The surface this binder covers is a mostly helical stretch near the N-terminus of a TPM domain-containing protein from Alcaligenaceae. It is hydrophobic toward one end and carries a tyrosine and two arginines toward the other. All structures and binding effects described here are computed, and none has been measured.

The target sequence is MAGNKFTKLIGIDTLKGQYLGRRYFTKAFLSDLSERIAASEAQHQAELVVAIERNFPSHVDSSRDRALEVYGRLRVWDTPLNTGVLLYLSLDRQAIEIIADRGIAVAHERWVEVSAALAASFKEKRFCEGLQAAVQQIGDILNLACPETEPKPEGNDVLANEPVIL

The starting design, a 90-residue minibinder, is SDEELDRRILLEIAREMLEEIEREYRKVKRNPDDDEAFARFVRAFSGVSSDPERRDELDEALLRDFSEEGRELLRKLLDAVEEFLKILRD

Binder helix 1 runs along the target from Arg23, Arg22 and Tyr19 to Leu9 and Phe6, while helix 4 lies against the target's Ile10, Ile12, Leu15, Lys16 and Tyr19. Each design makes replacements in the best binder so far, the working design, and is compared with it.

We begin with E16Q and L88P. Glu16, in helix 1, forms a salt bridge with the target's Arg22, and Leu88, in helix 4, rests on its Tyr19. This design ranks worse, and no reliable complex emerges. Glutamine removes a charge and proline tends to break helices, so either could be responsible.

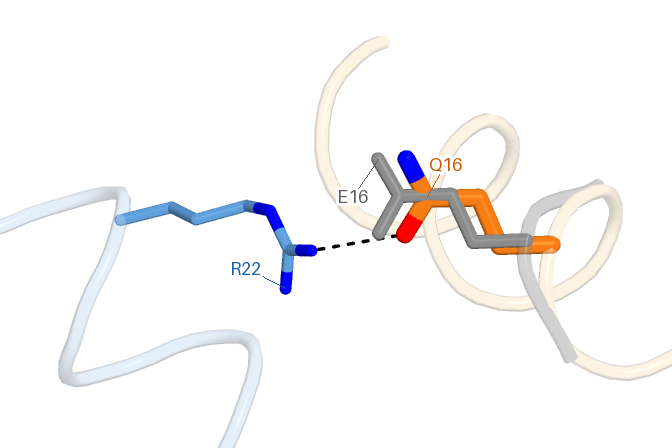
E16Q beside the target's Arg22, with the old side chain gray, the new one orange and target residues blue. These views use one predicted model apiece and draw its polar contacts as dashes; the text follows the consensus of the predictions, so the two can differ.

I9A and I13L alter neighboring turns of helix 1. Both isoleucines touch the target's Tyr19 and Arg22, with Ile9 also reaching Arg23 and Ile13 reaching Gln18. The pair is predicted to diminish binding greatly. Its placement on the target is uncertain, but shrinking one side chain and reshaping the other plausibly spoils a close fit around the tyrosine.

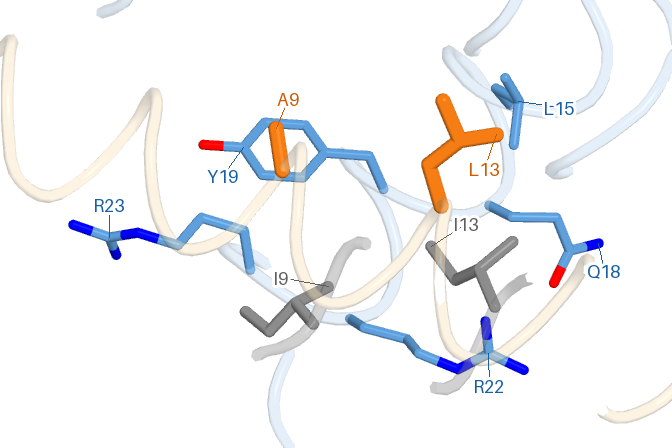
I9A and I13L laid onto the earlier design's pose, near the target's Leu15, Gln18, Tyr19, Arg22 and Arg23.

Next come L10M and V81A. Leu10, in helix 1, leans on the target's Tyr19, while Val81, in helix 4, grazes its Leu15. The result is a poorer predicted binder, without a dependable binding mode. Flexible methionine and small alanine may support the interface less firmly.

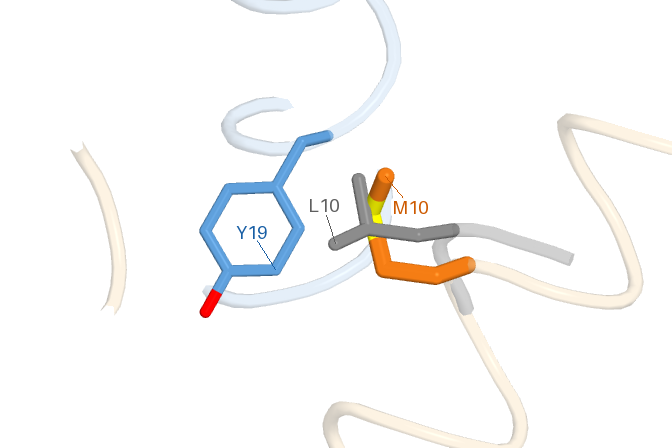
L10M beside the target's Tyr19.

L10W and E16D revisit the binder's contacts with the target's Tyr19 and Arg22, respectively. Together they are predicted to be harmful. The complex is too uncertain to inspect, though tryptophan may be too bulky, and aspartate may hold its charge too far from the arginine.

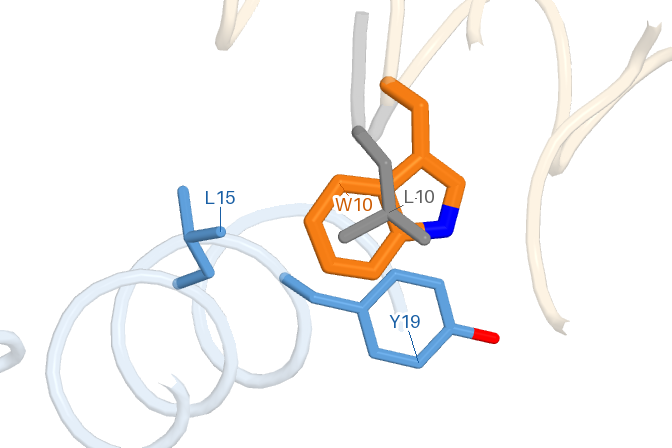
L10W near the target's Leu15 and Tyr19.

R26G falls in a binder loop and L63R in helix 3, where neither original residue touches the target steadily. This design ranks far better and becomes the working design. The new residues make no lasting target contact either, so contacts do not explain the gain. An effect on the binder's own fold is possible, but neither replacement can be credited alone.

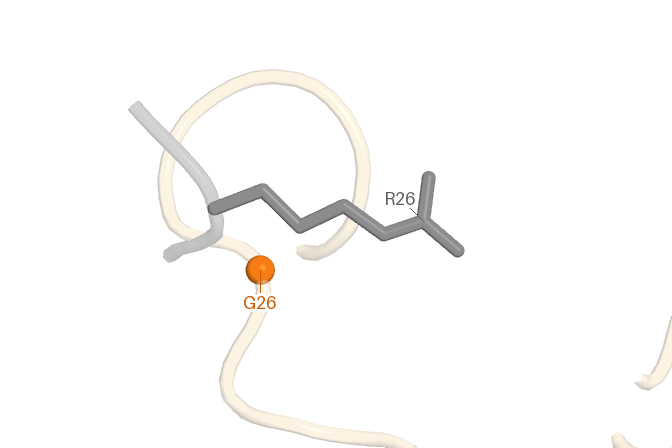
R26G, with no target residue close enough to draw.

D6W and L88M flank the target's Tyr19. Asp6, in helix 1, packs against and hydrogen-bonds to that tyrosine and forms a salt bridge with the target's Arg23, while Leu88 touches the tyrosine from helix 4. Predicted binding diminishes sharply. Trp6 keeps the packing but neither polar bond, Met88 only brushes Tyr19, and the binder's Leu10 loses contact with it. Added packing on the target's Phe6 and Leu15 apparently cannot compensate.

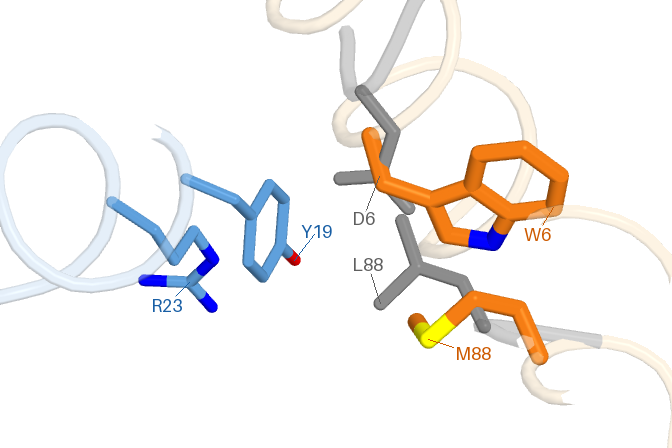
D6W and L88M near the target's Tyr19 and Arg23.

L10Q and L88F replace two binder leucines that both lie against the target's Tyr19. This is a much poorer predicted binder, with no trustworthy docking position. Polar glutamine may be ill suited to a hydrophobic contact, although the larger phenylalanine could also contribute.

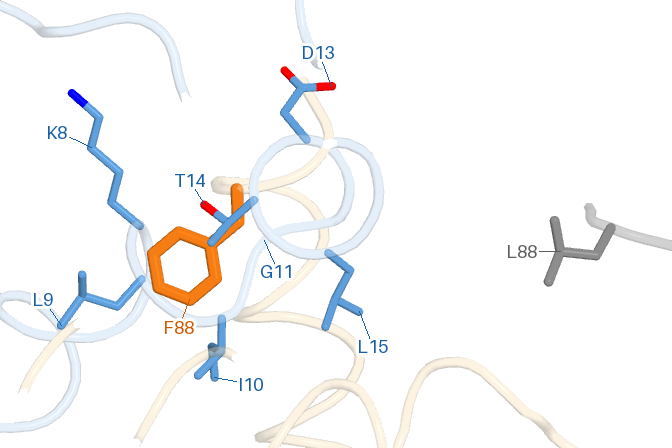
L88F laid onto the earlier design's pose, near the target's Lys8 through Gly11 and Asp13 through Leu15.

E24K reverses a helix 1 charge that has no stable target partner in the working design, and L88I reshapes a contact with the target's Tyr19. The pair is predicted to be harmless but no improvement, so it is not kept. Lys24 stays unengaged, while Ile88 still meets Tyr19 and adds a backbone hydrogen bond to the target's Lys125. A hydrophobic residue of the same size seems sufficient here.

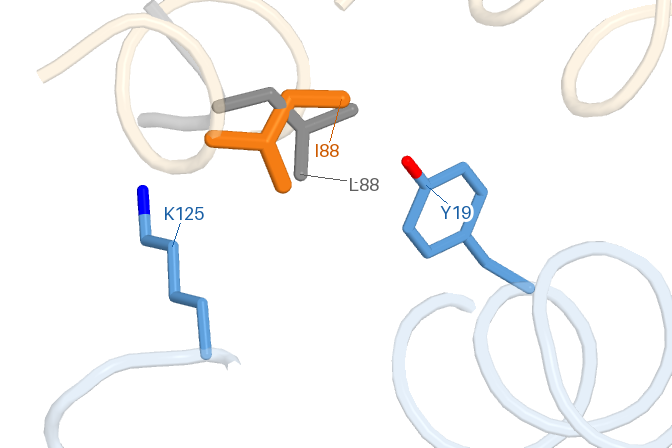
L88I near the target's Tyr19 and Lys125.

In helix 1, L5Y changes a leucine lying on the target's Arg23, and I9S changes the isoleucine spanning its Tyr19, Arg22 and Arg23. The design ranks worse. Tyr5 hardly reaches Arg23, Ser9 retains only Tyr19, and the binder's Asp6 loses its salt bridge. Arginines have long carbon stems, and the original residues probably cover them better.

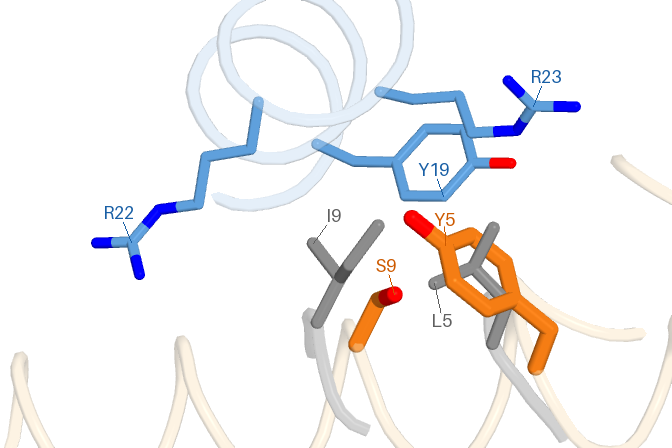
L5Y and I9S near the target's Tyr19, Arg22 and Arg23.

I9V and E83D each remove one carbon, from Ile9 on the target's tyrosine and arginines and from Glu83, in helix 4, on its Ile12. These replacements are predicted to diminish binding. Val9 keeps Tyr19 but misses both arginines, and Asp83 only skims Ile12. Reach seems to matter even when the chemistry is conserved.

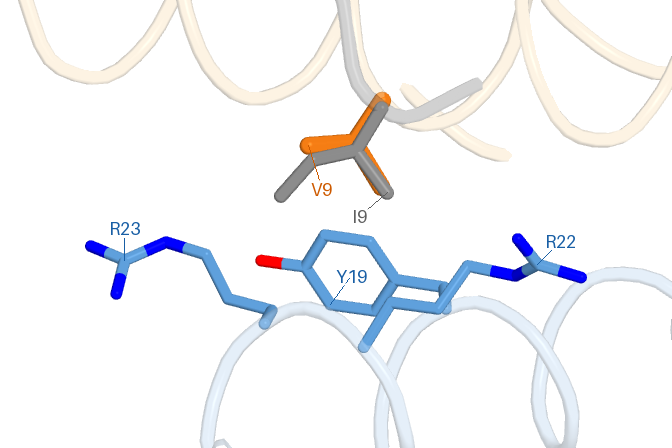
I9V near the target's Tyr19, Arg22 and Arg23.

I13V shortens the binder residue touching the target's Gln18, Tyr19 and Arg22, and L88F enlarges the leucine on Tyr19. The outcome is a poorer predicted binder. Val13 keeps Gln18 and Arg22 but loses Tyr19, whereas Phe88 packs on the target's Tyr19 and Lys125 and makes a backbone hydrogen bond to the latter. Since the ring finds room, the shortened residue 13 is the likelier cause, though it is not tested alone.

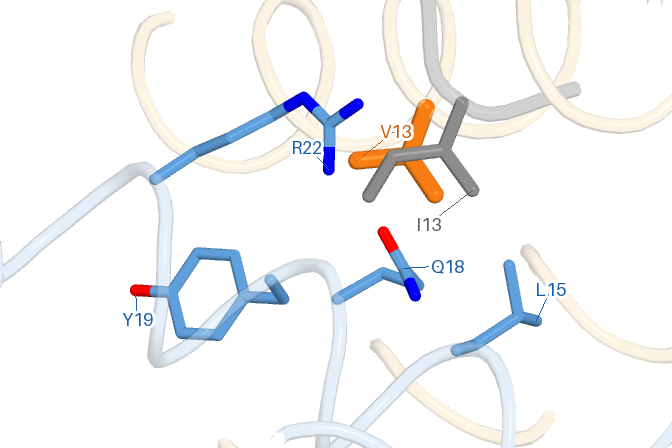
I13V near the target's Leu15, Gln18, Tyr19 and Arg22.

E16Q returns, now with F84H. Glu16 pairs with the target's Arg22, and Phe84, in helix 4, covers its Ile12, Lys16 and Tyr19. The combination ranks worse. Gln16 offers a hydrogen bond in place of the salt bridge, and His84 keeps the old contacts and adds the target's Leu15. The cost may lie in the lost charge, or in putting a polar ring on a greasy surface.

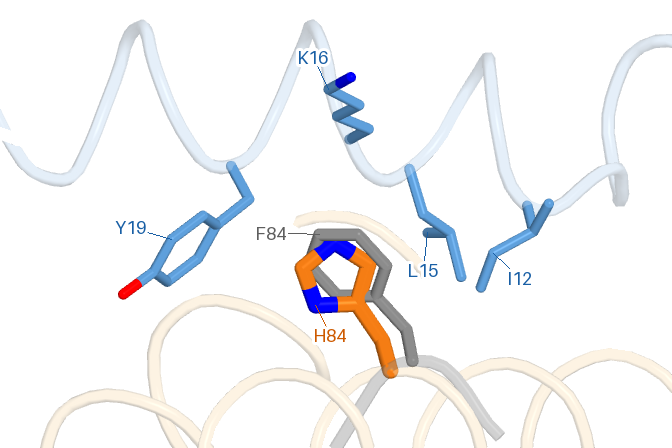
F84H near the target's Ile12, Leu15, Lys16 and Tyr19.

F84D changes that same ring over the target's Ile12, Lys16 and Tyr19, while D90Y changes the binder's terminal residue, which grazes the target's Lys125. The pair is predicted to be very harmful, and no convincing complex forms. Burying a charge against hydrophobic side chains is a likely reason, although Tyr90 cannot be excluded.

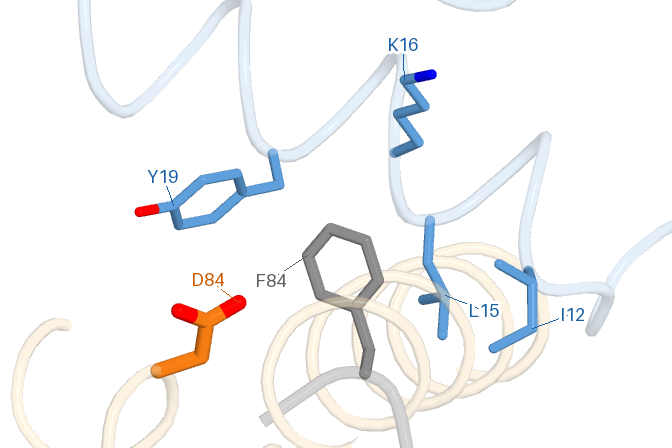
F84D laid onto the earlier design's pose, near the target's Ile12, Leu15, Lys16 and Tyr19.

A80S and F84L both sit in helix 4. Ala80 lightly touches the target's Ile10, Ile12 and Leu15, and Phe84 covers its Ile12, Lys16 and Tyr19. This is a better predicted binder and becomes the working design. Ser80 hydrogen-bonds to the backbone of Ile10 and packs on Ile12. Leu84 trades Tyr19 for Leu15, which the binder's Leu77 now also reaches. A small hydroxyl satisfying the target's backbone, beside a site that stays hydrophobic, could explain the gain.

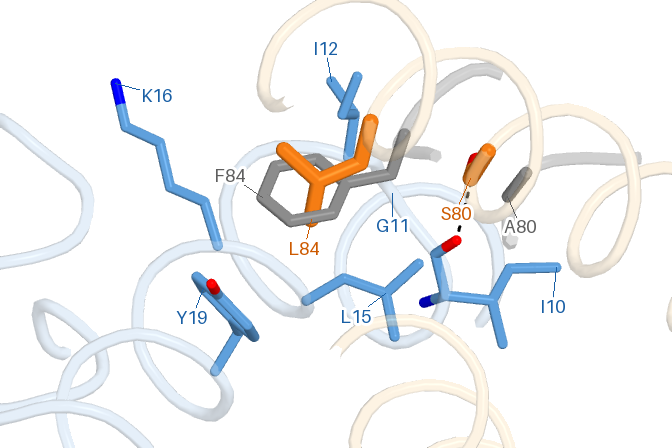
A80S and F84L near the target's Ile10, Gly11, Ile12, Leu15, Lys16 and Tyr19.

E24T and I87L alter the fringe, where Glu24 just brushes the target's Lys5 and Ile87, in helix 4, its Ile12 and Lys125. The ranking hardly moves, and the working design stands. Thr24 has no regular partner and Leu87 remains marginal, so there seems little to gain or lose.

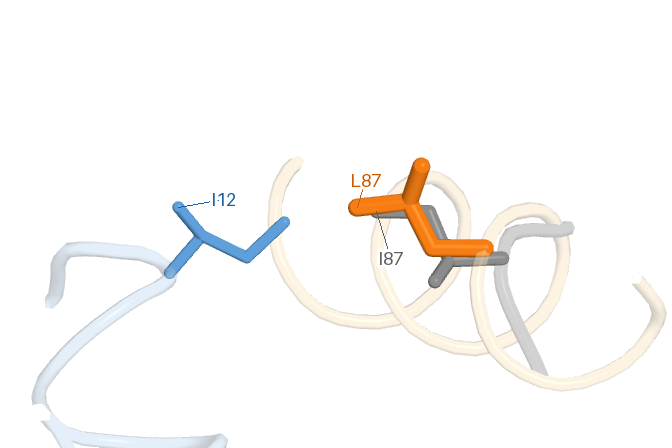
I87L beside the target's Ile12.

I21L changes a helix 1 residue on the target's Phe6 and Leu9, while L84F restores the ring where Leu84 meets its Ile12, Leu15 and Lys16. Predicted binding is about the same, and neither is adopted. Leu21 adds the target's Ile10, and Phe84 swaps Leu15 back for Tyr19. This hints that Ser80 matters more than Leu84, although Leu21 could be masking a loss.

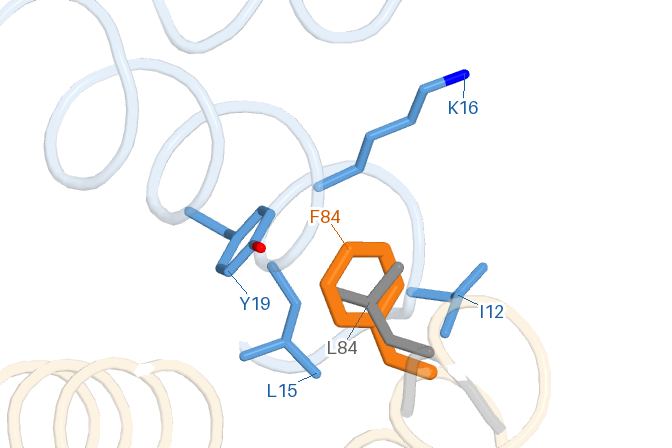
L84F near the target's Ile12, Leu15, Lys16 and Tyr19.

I21M again changes the contact with the target's Phe6 and Leu9, accompanied by I87L at the edge of its Ile12 and Lys125. The pair is predicted to be neutral and is set aside. Met21 extends to the target's Ile10, while Leu87 stays peripheral. This patch appears to accept several hydrophobic shapes.

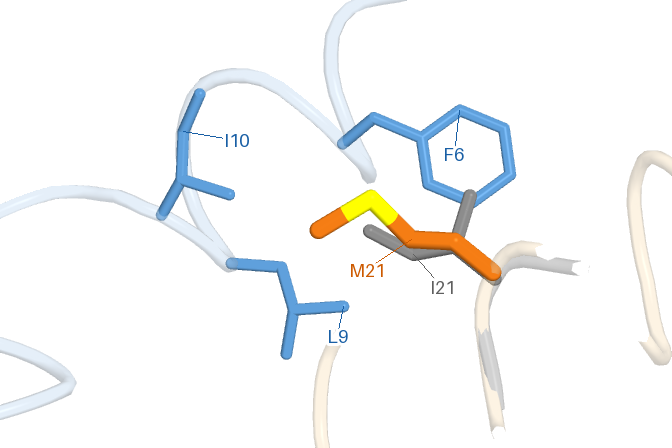
I21M near the target's Phe6, Leu9 and Ile10.

L5K and E12S lie in helix 1, where Leu5 rests on the target's Arg23 and Glu12 scarcely meets its Arg22. The design ranks about level and is not carried forward. Lys5 in the binder loses the Arg23 contact and Ser12 remains barely involved, suggesting that both positions are dispensable.

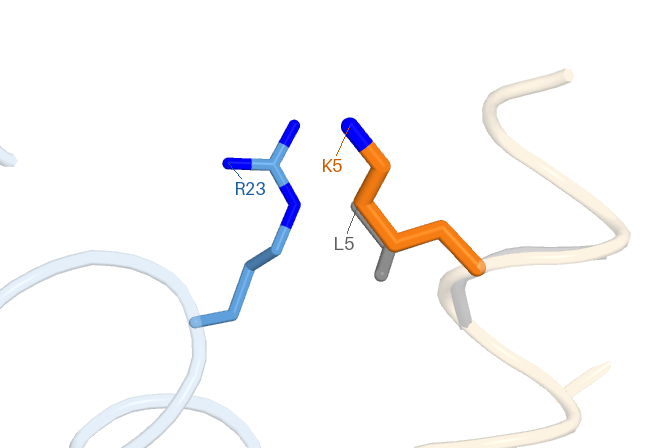
L5K beside the target's Arg23.

The best design overall carries R26G, L63R, A80S and F84L. It ranks far better than the start and has a confidently modelled interface. Its sequence is SDEELDRRILLEIAREMLEEIEREYGKVKRNPDDDEAFARFVRAFSGVSSDPERRDELDEALRRDFSEEGRELLRKLLDSVEELLKILRD

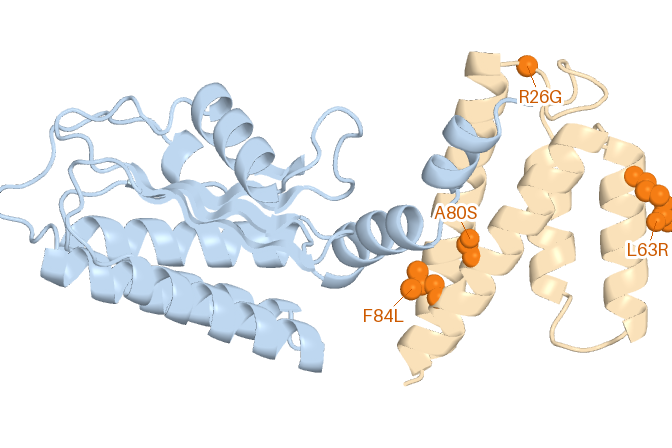
The final complex, with the target pale blue, the binder pale orange and side chains that differ from the start as orange spheres.

Because the replacements come in pairs, lessons about single positions remain inferences. The predictions favor surrounding the target's Tyr19 with aliphatic side chains: isoleucines at binder positions 9 and 13, long enough to reach Arg22 as well, leucine at 10, and leucine or isoleucine at 88. They also favor Asp6 for the target's Tyr19 and Arg23, and Glu16 for its Arg22.

On the target's hydrophobic stretch, the preferred pattern is serine at binder position 80 against the backbone of Ile10, leucine or phenylalanine at 84 and Glu83 over Ile12, and a medium-sized hydrophobic residue at 21 over Phe6 and Leu9. Gly26 and Arg63 are worth keeping together despite lying off the interface, while positions 5, 12, 24 and 87 show some freedom. The predictions argue against shortening residues 9 and 13, removing the acids at 6 and 16, putting polar residues at 10 or 84, and placing proline in helix 4.